Changing a minibinder against Mycoplasma ribonuclease 3

The starting design is a helical minibinder of 88 residues, set against ribonuclease 3 from Mycoplasma.

Target: MESKLSLEEFLNKSFGLSIKDKNLFIKAFTHSSYKGCNPNFKGDYEKLEFLGDSVIGLAIASELFKKDISLGTISTSKDQIVSGSSLAYVGRKLDFQSYIRVGNSCCVISDSIIEDVYEAFIGAVYCEFGFERAKKIVLSSLWSYFLKGELDFYFDYKTKLNTLVGQKYKARAFYSLMDSFPSKEETITFKVSVSWGDGFRSYGLGTTLKKAEQAAAQAALDTYFSKYK

Starting design: SEFRREVERALLEAMDALKDYARNRSEENLEELREKVEEAVELLSEGSERSREYGEELREAFEKYESGEIGAFEFSIAIKRAIQYMLQ

Backbone model:
């Protein structure tokens, strides 16, 4: 027998926000499918999402800039942090899916919708409260989960590498098993290389072939695509 | 070599223990992480001067991580640097 908080009460409890423009935040949590079933429809999250994407990017880039890490690591880390899967993970942890409005034809709140709502929410915070308040929320939510290591498991470095190798070298990345050896009876260490064109590029380690390949891809991105043009 | 493989194993196990602890902050997972980091540091300290430098960086990073001064991302960088050195 739990009463659901209103969106305004939820945002006040979760973020300490004293919202004045309630319709702005209702829009941030409204998918376009809601329009067809609801004559009082006052807009969806699409424009706020566009704005929020830029705010999130700046907030994260400014924090990564402060770190003593290579440009390659800054670039790959930013892509990981602001990826759709990361934003969806954070949105679910914040319970955003409980407040999203969708039309009757939308049976499931997808990760894509949650991603868009997180961005739109940050866009709405920016509009009403300015950049510094929006940044504070990004840092206490998205950045915090990244620093805790919770976002590491949700980025596909192999796909990213193949896209960039295709663009720059007109080639595809290939992975080769270089070594495997037991650590303990139930575990095996895999050493994998990645190459494209006519050259070997990087190695990776993992407890499965897939994990070793992702590690090799991450190392290659850090080394060879730190300044992608 | 067998020593290189042993260091590579230890570093990978430390990374996996970090991921386990980041997902579930239990005392058991913290103790596992501590054990794996100590093993990796000890093995690195038995290598070349460069290997010992990576071991010192790893130990210092772990102390900062345990104290809350840095998070799992920053600590993982120290592990990844040591792995990259070994995979040269």
């Amino acid at each position: 027998m739990e009463s659901k908080l209103s969106l305004e009460e939820f945002l006040n409890k979760s973020f300490g926000l004293s919202i004045k423009d309630k319709n702005l935040f209702i829009k941030a949590f409204t998918h376009s499918s809601y329009k067809g079933c609801n004559p009082n429809f006052k807009g969806d999250y699409e424009k706020l999402e566009f704005l929020g994407d830029s705010v999130i990017g700046l907030a994260i880039a400014s924090e990564l800039f402060k770190k003593d890490i290579s440009l390659g690591t800054i670039s790959t880390s930013k892509d990981q942090i602001v990826s759709g899967s990361s934003l969806a993970y954070v949105g679910r942890k914040l319970d955003f899916q409980s407040y999203i409005r969708v039309g009757n034809s939308c049976c499931v709140i997808s990760d894509s919708i949650i991603e868009d709502v997180y961005e739109a929410f940050i866009g709405a915070v920016y509009c009403e409260f300015g950049f510094e308040r929006a940044k504070k929320i990004v840092l206490s939510s998205l950045w915090s989960y990244f620093l805790k290591g919770e976002l590491d498991f949700y980025f596909d470095y192999k796909t990213k590498l193949n896209t960039l190798v295709g663009q720059k070298y007109k080639a595809r990345a290939f992975y080769s098993l270089m070594d495997s050896f037991p650590s303990k009876e139930e575990t095996i260490t895999f050493k994998v290389s990645v190459s494209w064109g006519d050259g070997f590029r990087s190695y990776g380690l993992g407890t499965t072939l897939k994990k070793a390949e992702q590690a090799a891809a991450q190392a290659a991105l850090d080394t060879y695509f730190s300044k992608y043009k | 070599s067998e020593f290189r493989r042993e260091v590579e194993r230890a570093l990978l196990e430390a990374m996996d223990a970090l991921k386990d602890y980041a997902r579930n902050r239990s005392e058991e997972n913290l103790e596992e992480l501590r054990e794996k980091v100590e093993e990796a540091v000890e093995l690195l300290s038995e290598g070349s001067e460069r290997s010992r430098e990576y071991g010192e960086e790893l130990r210092e990073a772990f102390e900062k991580y345990e104290s809350g001064e840095i998070g799992a991302f920053e600590f993982s960088i120290a592990i990844k640097r040591a792995i990259q050195y070994m995979l040269q």

The binder's first helix lies across a target sheet, with Arg5 and Glu8 forming salt bridges to target Asp179 and Lys191, and Leu12 resting against target Leu205. Its fourth helix sets Phe73 among target Ile69, Ser77 and Phe146, and reaches the sheet through Ile83 and Leu87. Every structure and outcome here is a model's prediction, and none is measured.

Round 1. Problem: Does binding survive changing serine 76 to lysine in the fourth helix? Solution: Yes, it is predicted to stay about the same. The serine has no stable target contact, and the longer lysine only grazes target Asp152, apparently too lightly for the opposite charges to help. The starting design remains the current lead.

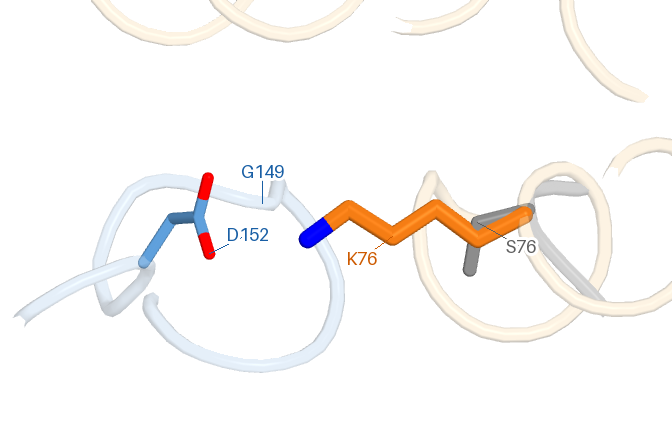
Serine 76 to lysine near target Gly149 and Asp152, with the old side chain gray, the new one orange and target residues blue. The close-ups each come from a single predicted structure, whose polar contacts are dashed; the text goes by what most predictions agree on, which may be fewer bonds.

Round 2. Problem: What happens to affinity when alanine 22 goes to methionine in the first helix and alanine 72 to glutamate in the fourth? Solution: Predicted affinity falls sharply, and both changes are dropped. The bulkier Met22 meets target Leu147 and Lys148 in place of Gly149. Position 72 loses its backbone hydrogen bond to target Leu147, and binder Arg25 loses its bond to the backbone of target Lys148. Either change could be disturbing this close fit.

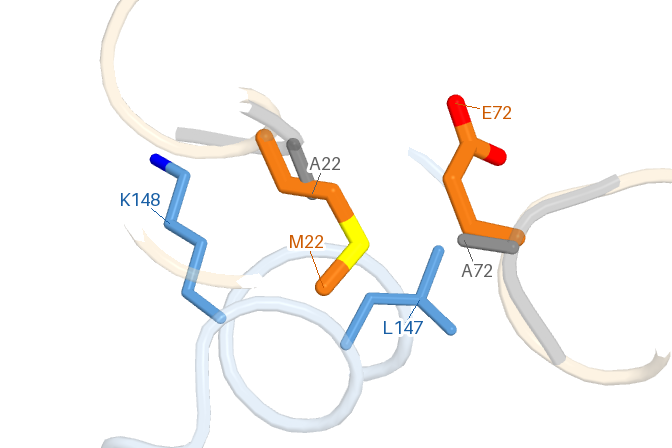
Alanine 22 to methionine and alanine 72 to glutamate by target Leu147 and Lys148, with the old binder laid onto the new pose.

Round 3. Problem: Is changing lysine 19 to glutamate in the first helix, with glutamate 74 to alanine in the fourth, likely to harm binding? Solution: Yes, it is predicted to, so neither stays. Glu19 gains contact with target Phe153 and a salt bridge to target Lys211, but Ala74 cannot keep the bridge to target Lys67. Binder Ala22 and Arg25 also let go of target Gly149 and Lys148. The losses seem to outweigh the gains.

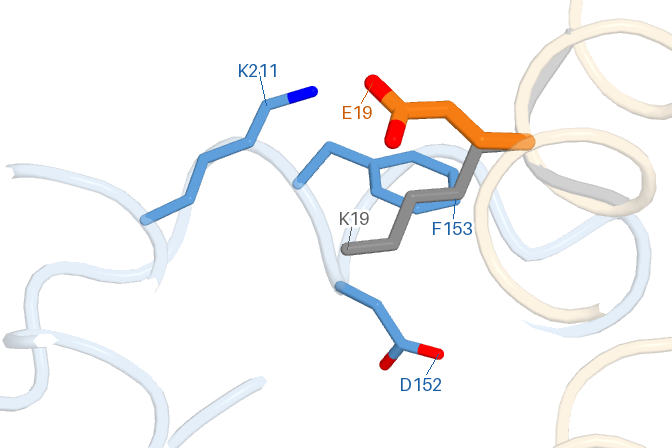
Lysine 19 to glutamate among target Asp152, Phe153 and Lys211.

Round 4. Problem: Could you say whether the binder attaches better after glutamate 13 to leucine in the first helix and arginine 81 to valine in the fourth? Solution: No, it is expected to attach less well, and the current lead stands. Position 13 only brushes the target before and after, so leucine finds little to bury. Valine cannot make the arginine's hydrogen bond to the backbone of target Asp68, and binder Ala22 and Arg25 again lose their contacts.

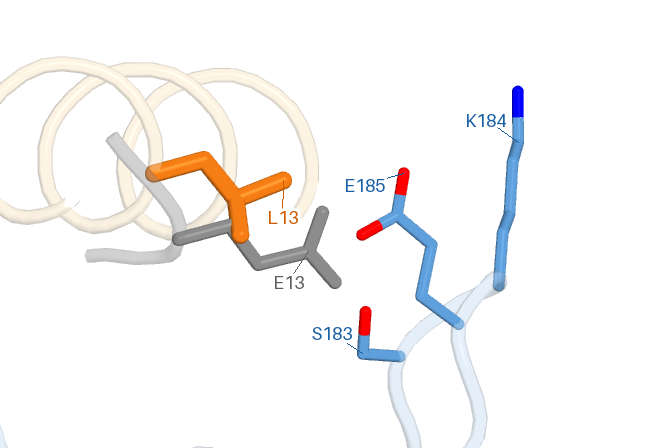
Glutamate 13 to leucine near target Ser183, Lys184 and Glu185.

Round 5. Problem: With leucine 87 changed to alanine, late in the fourth helix, does the binder hold the target less or more avidly than the current lead? Solution: About equally, by prediction, so the change is not kept. Leucine covers target Lys191, Tyr203, Gly204 and Leu205. Alanine touches only Tyr203, but backbone hydrogen bonds to that residue appear at binder positions 87 and 84, perhaps making up the difference.

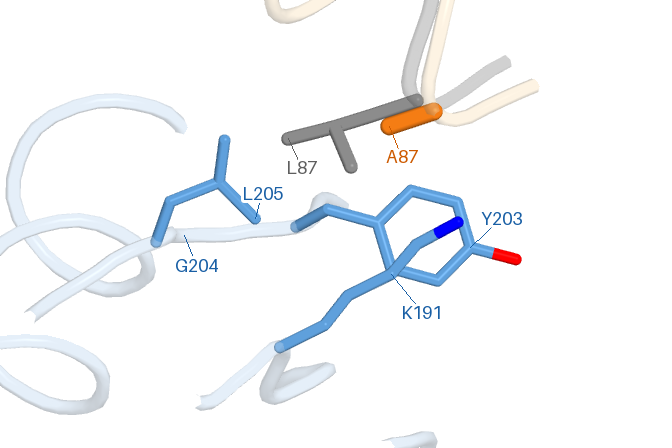
Leucine 87 to alanine beside target Lys191, Tyr203, Gly204 and Leu205.

Round 6. Problem: Is leucine 12 to phenylalanine in the first helix, with phenylalanine 73 to tyrosine in the fourth, an upgrade? Solution: No, it is a predicted downgrade, and both are discarded. The binder shifts on the target. Phe12 keeps target Leu205 but trades Thr189, Gly206 and Thr207 for Gly204 and Ala215, while Tyr73 leaves the site by target Ile69 and Phe146 for Tyr89, Gly149 and Glu150. Binder Glu8 and Ile83 slip off target Leu205.

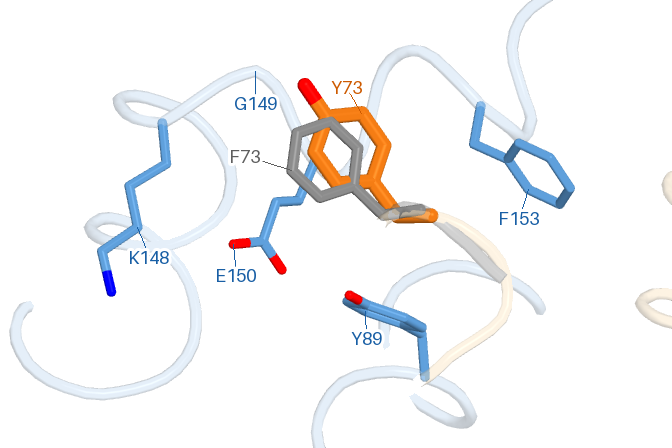
Phenylalanine 73 to tyrosine near target Tyr89, Gly149 and Glu150, with the old binder laid onto the new pose.

Round 7. Problem: Does binding survive leucine 87 to methionine intact? Solution: No, it is predicted to weaken, and leucine stays. Like alanine, methionine keeps only target Tyr203 and bonds to it through the backbone. This time binder Gln84 gains no bond and binder Arg25 loses its own, though the local contacts do not explain why.

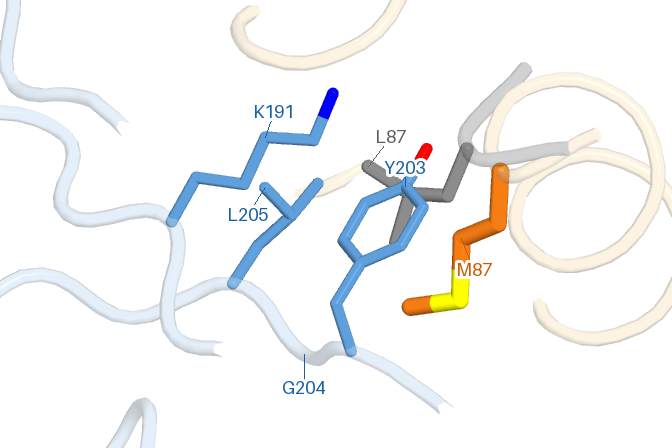
Leucine 87 to methionine beside target Lys191, Tyr203, Gly204 and Leu205.

Round 8. Problem: What happens to affinity when glycine 71, in the loop before the fourth helix, is changed to alanine? Solution: Predicted affinity rises, and this design becomes the current lead. Glycine hardly reaches target Leu147, whereas alanine's methyl group rests against it. Binder Gln84 also gains a hydrogen bond to the backbone of target Tyr203. The added nonpolar contact probably helps, and alanine may also steady the loop.

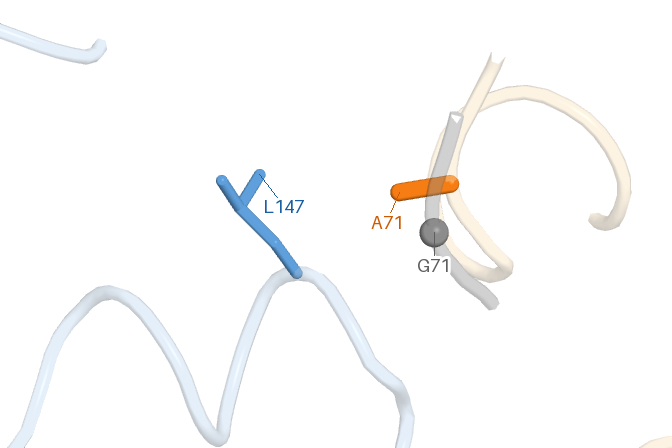
Glycine 71 to alanine next to target Leu147.

Round 9. Problem: Is phenylalanine 73 to tyrosine, on its own, likely to be harmful? Solution: No, it is predicted to be neutral, and phenylalanine stays. The ring keeps target Phe146 and Leu147, giving up Ile69 while gaining a hydrogen bond to Ser77, seemingly an even trade. This casts suspicion on binder Phe12 in round 6, although that design lacked Ala71.

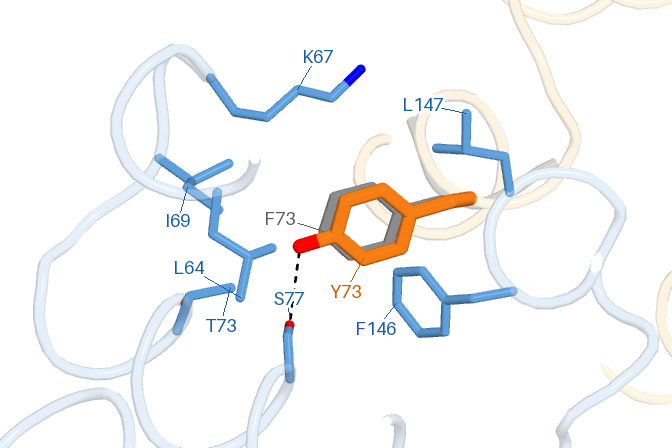
Phenylalanine 73 to tyrosine among target Ile69, Ser77, Phe146 and Leu147.

Round 10. Problem: Would you say the binder attaches better after aspartate 16 to proline in the first helix? Solution: No, it is expected to attach far less well, and the change is dropped. The aspartate only skims target Thr207, so little is lost directly. Proline, however, lacks the backbone hydrogen a helix needs and probably distorts this one. Consistent with that, binder Arg25, Ala72 and Phe73 all lose interactions with target Leu147 or Lys148.

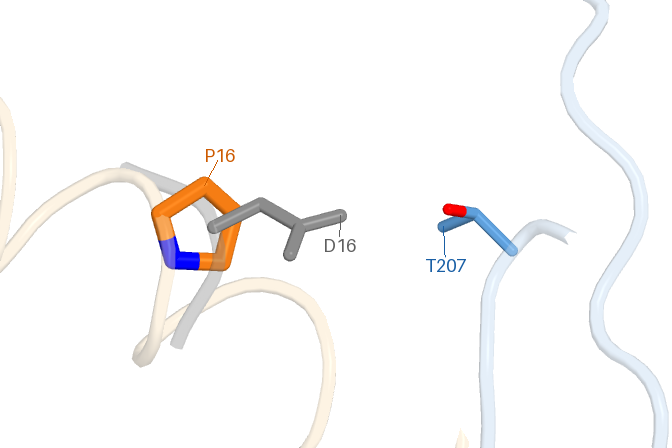
Aspartate 16 to proline near target Thr207.

Round 11. Problem: With glutamate 13 changed to histidine and phenylalanine 73 to tryptophan, does the binder hold less or more avidly than the current lead? Solution: Less avidly, by prediction, so neither is kept. Tryptophan retains the old ring's contacts and adds target Leu64 and Lys67. His13 only grazes target Thr187, while binder Arg9 and Glu39 lose touch with target Lys184, breaking the salt bridge from Glu39. Either change may be responsible, and a wider footprint at 73 does not ensure a gain.

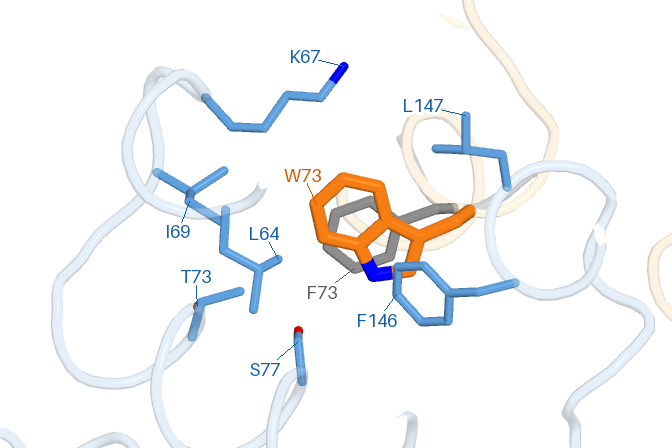
Phenylalanine 73 to tryptophan among target Leu64, Lys67, Ile69, Phe146 and Leu147.

Round 12. Problem: Is serine 76 to lysine, together with leucine 87 to alanine, an upgrade? Solution: Yes, it is a predicted upgrade, and both enter the current lead. Lys76 still only grazes target Asp152. Ala87 lies against target Lys191 and Tyr203 with a backbone hydrogen bond to the former, and binder Gln84 and Gln88 settle onto Tyr203, although binder Phe73 loses its backbone bond to target Leu147. The smaller residue may let the helix end sit closer. Each change was neutral alone before Ala71 arrived, so the gain may depend on the combination.

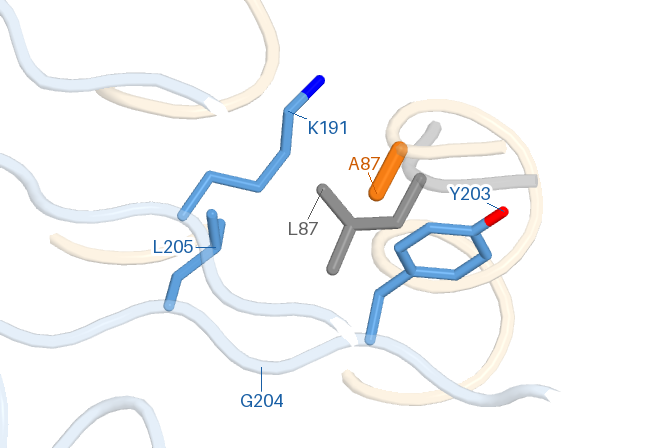
Leucine 87 to alanine by target Lys191, Tyr203, Gly204 and Leu205.

Round 13. Problem: Does binding survive alanine 72 to tyrosine and lysine 80 to methionine, both in the fourth helix? Solution: Yes, and it is predicted to improve, so both join the current lead. Both old residues make only glancing contact. Tyr72 spreads over target Lys148, Gly149 and Asp152, hydrogen bonding to Asp152 and, backbone to backbone, to Leu147. Met80 lies along target Gln218, Ala219 and Asp222, and binder Lys19 and Arg23 reach target Phe153. Both changes plausibly fill loosely covered surface, but their shares cannot be separated.

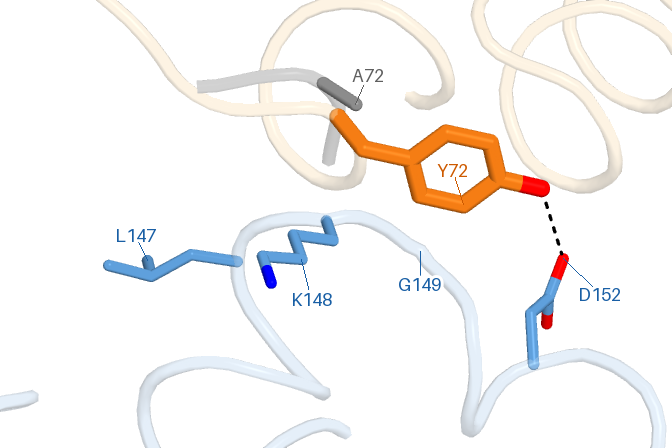
Alanine 72 to tyrosine against target Leu147, Lys148, Gly149 and Asp152.

Round 14. Problem: What happens to affinity with arginine 5 to glutamine in the first helix and lysine 76 to tyrosine in the fourth? Solution: Predicted affinity falls, and both are rejected. In the current lead, Lys76 now forms a salt bridge with target Asp152 and a hydrogen bond to target Gln218, and tyrosine keeps only the Gln218 interaction. Gln5 reduces the bridge with target Asp179 to a hydrogen bond. Removing positive charges that face aspartates is the likely cost, though the binder also loses target Phe153.

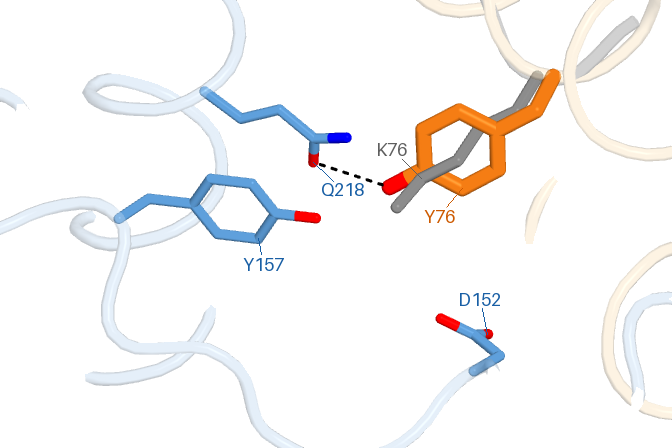
Lysine 76 to tyrosine near target Asp152, Tyr157 and Gln218.

Round 15. Problem: Is glutamate 74 to serine, with alanine 87 to methionine, likely to be harmful? Solution: Yes, harm is predicted, and the current lead stands. Serine gives up the salt bridge to target Lys67. Methionine still touches target Lys191 and Tyr203 but loses the backbone hydrogen bond, and binder Ala71 leaves target Leu147. Rounds 3 and 7 make both changes plausible contributors.

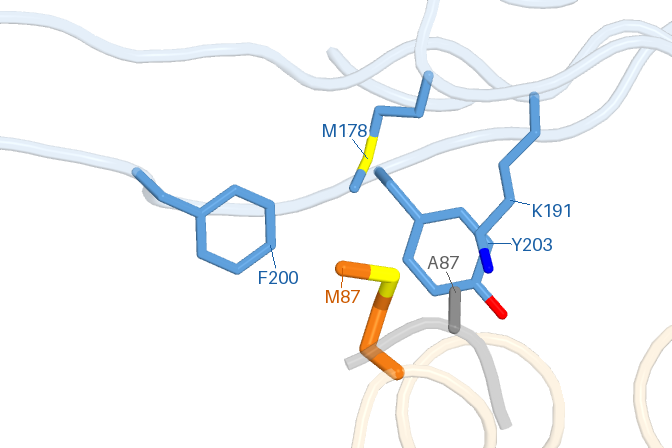
Alanine 87 to methionine among target Met178, Lys191, Phe200 and Tyr203.

Round 16. Problem: Could you say whether the binder attaches better after arginine 5 to leucine? Solution: No, it is expected to attach less well, so arginine stays. Leucine still rests on target Phe181 but cannot pair with target Asp179, and binder Glu8 and Ala87 lose their packing against target Lys191. Since this change comes alone, it suggests that nonpolar contact cannot replace the charge here.

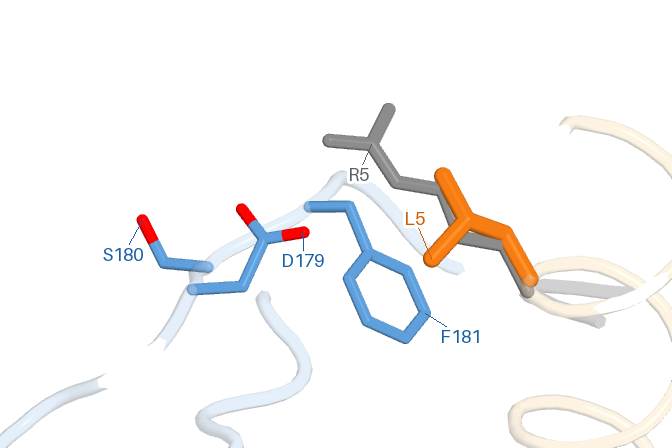
Arginine 5 to leucine by target Asp179, Ser180 and Phe181.

The best design is the lead from round 13, carrying Ala71, Tyr72, Lys76, Met80 and Ala87. It is predicted to bind far better than the start, with a confidently modelled interface.

Final design: SEFRREVERALLEAMDALKDYARNRSEENLEELREKVEEAVELLSEGSERSREYGEELREAFEKYESGEIAYFEFKIAIMRAIQYMAQ

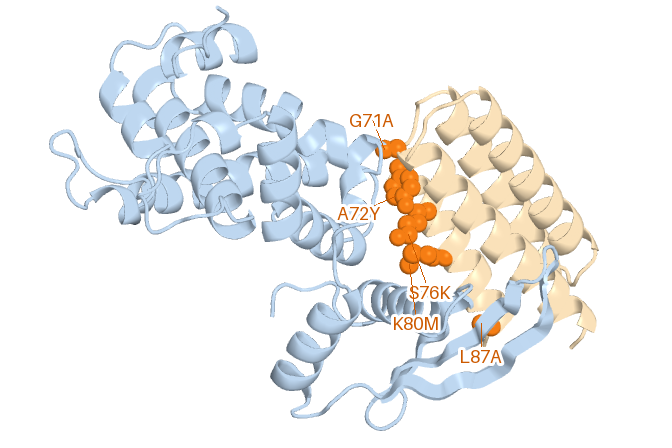
The whole final complex, with the target pale blue, the binder pale orange and the side chains that differ from the start as orange spheres.

Along the target's sheet, the predictions favor arginine at binder position 5 for target Asp179 and Phe181. Binder Glu8 pairs with target Lys191, binder Leu12 and Ile83 cover target Leu205, and a small residue at 87 suits target Tyr203 in the final combination.

Around target Phe146 to Asp152, they favor alanine at binder position 71 and phenylalanine at 73, where tyrosine is tolerated, with Arg25 bonded to the target backbone. They also favor Tyr72 paired with Met80, the latter lying along the helix at target Gln218. Binder Lys76 and Glu74 supply opposite charges for target Asp152 and Lys67.

The predictions argue against proline at 16, methionine at 87 and an uncharged residue at 5. More tentatively, since these come only in paired changes, they discourage extra bulk at 12 or 22, glutamate at 72, and giving up the charges at 74, 76 or 81.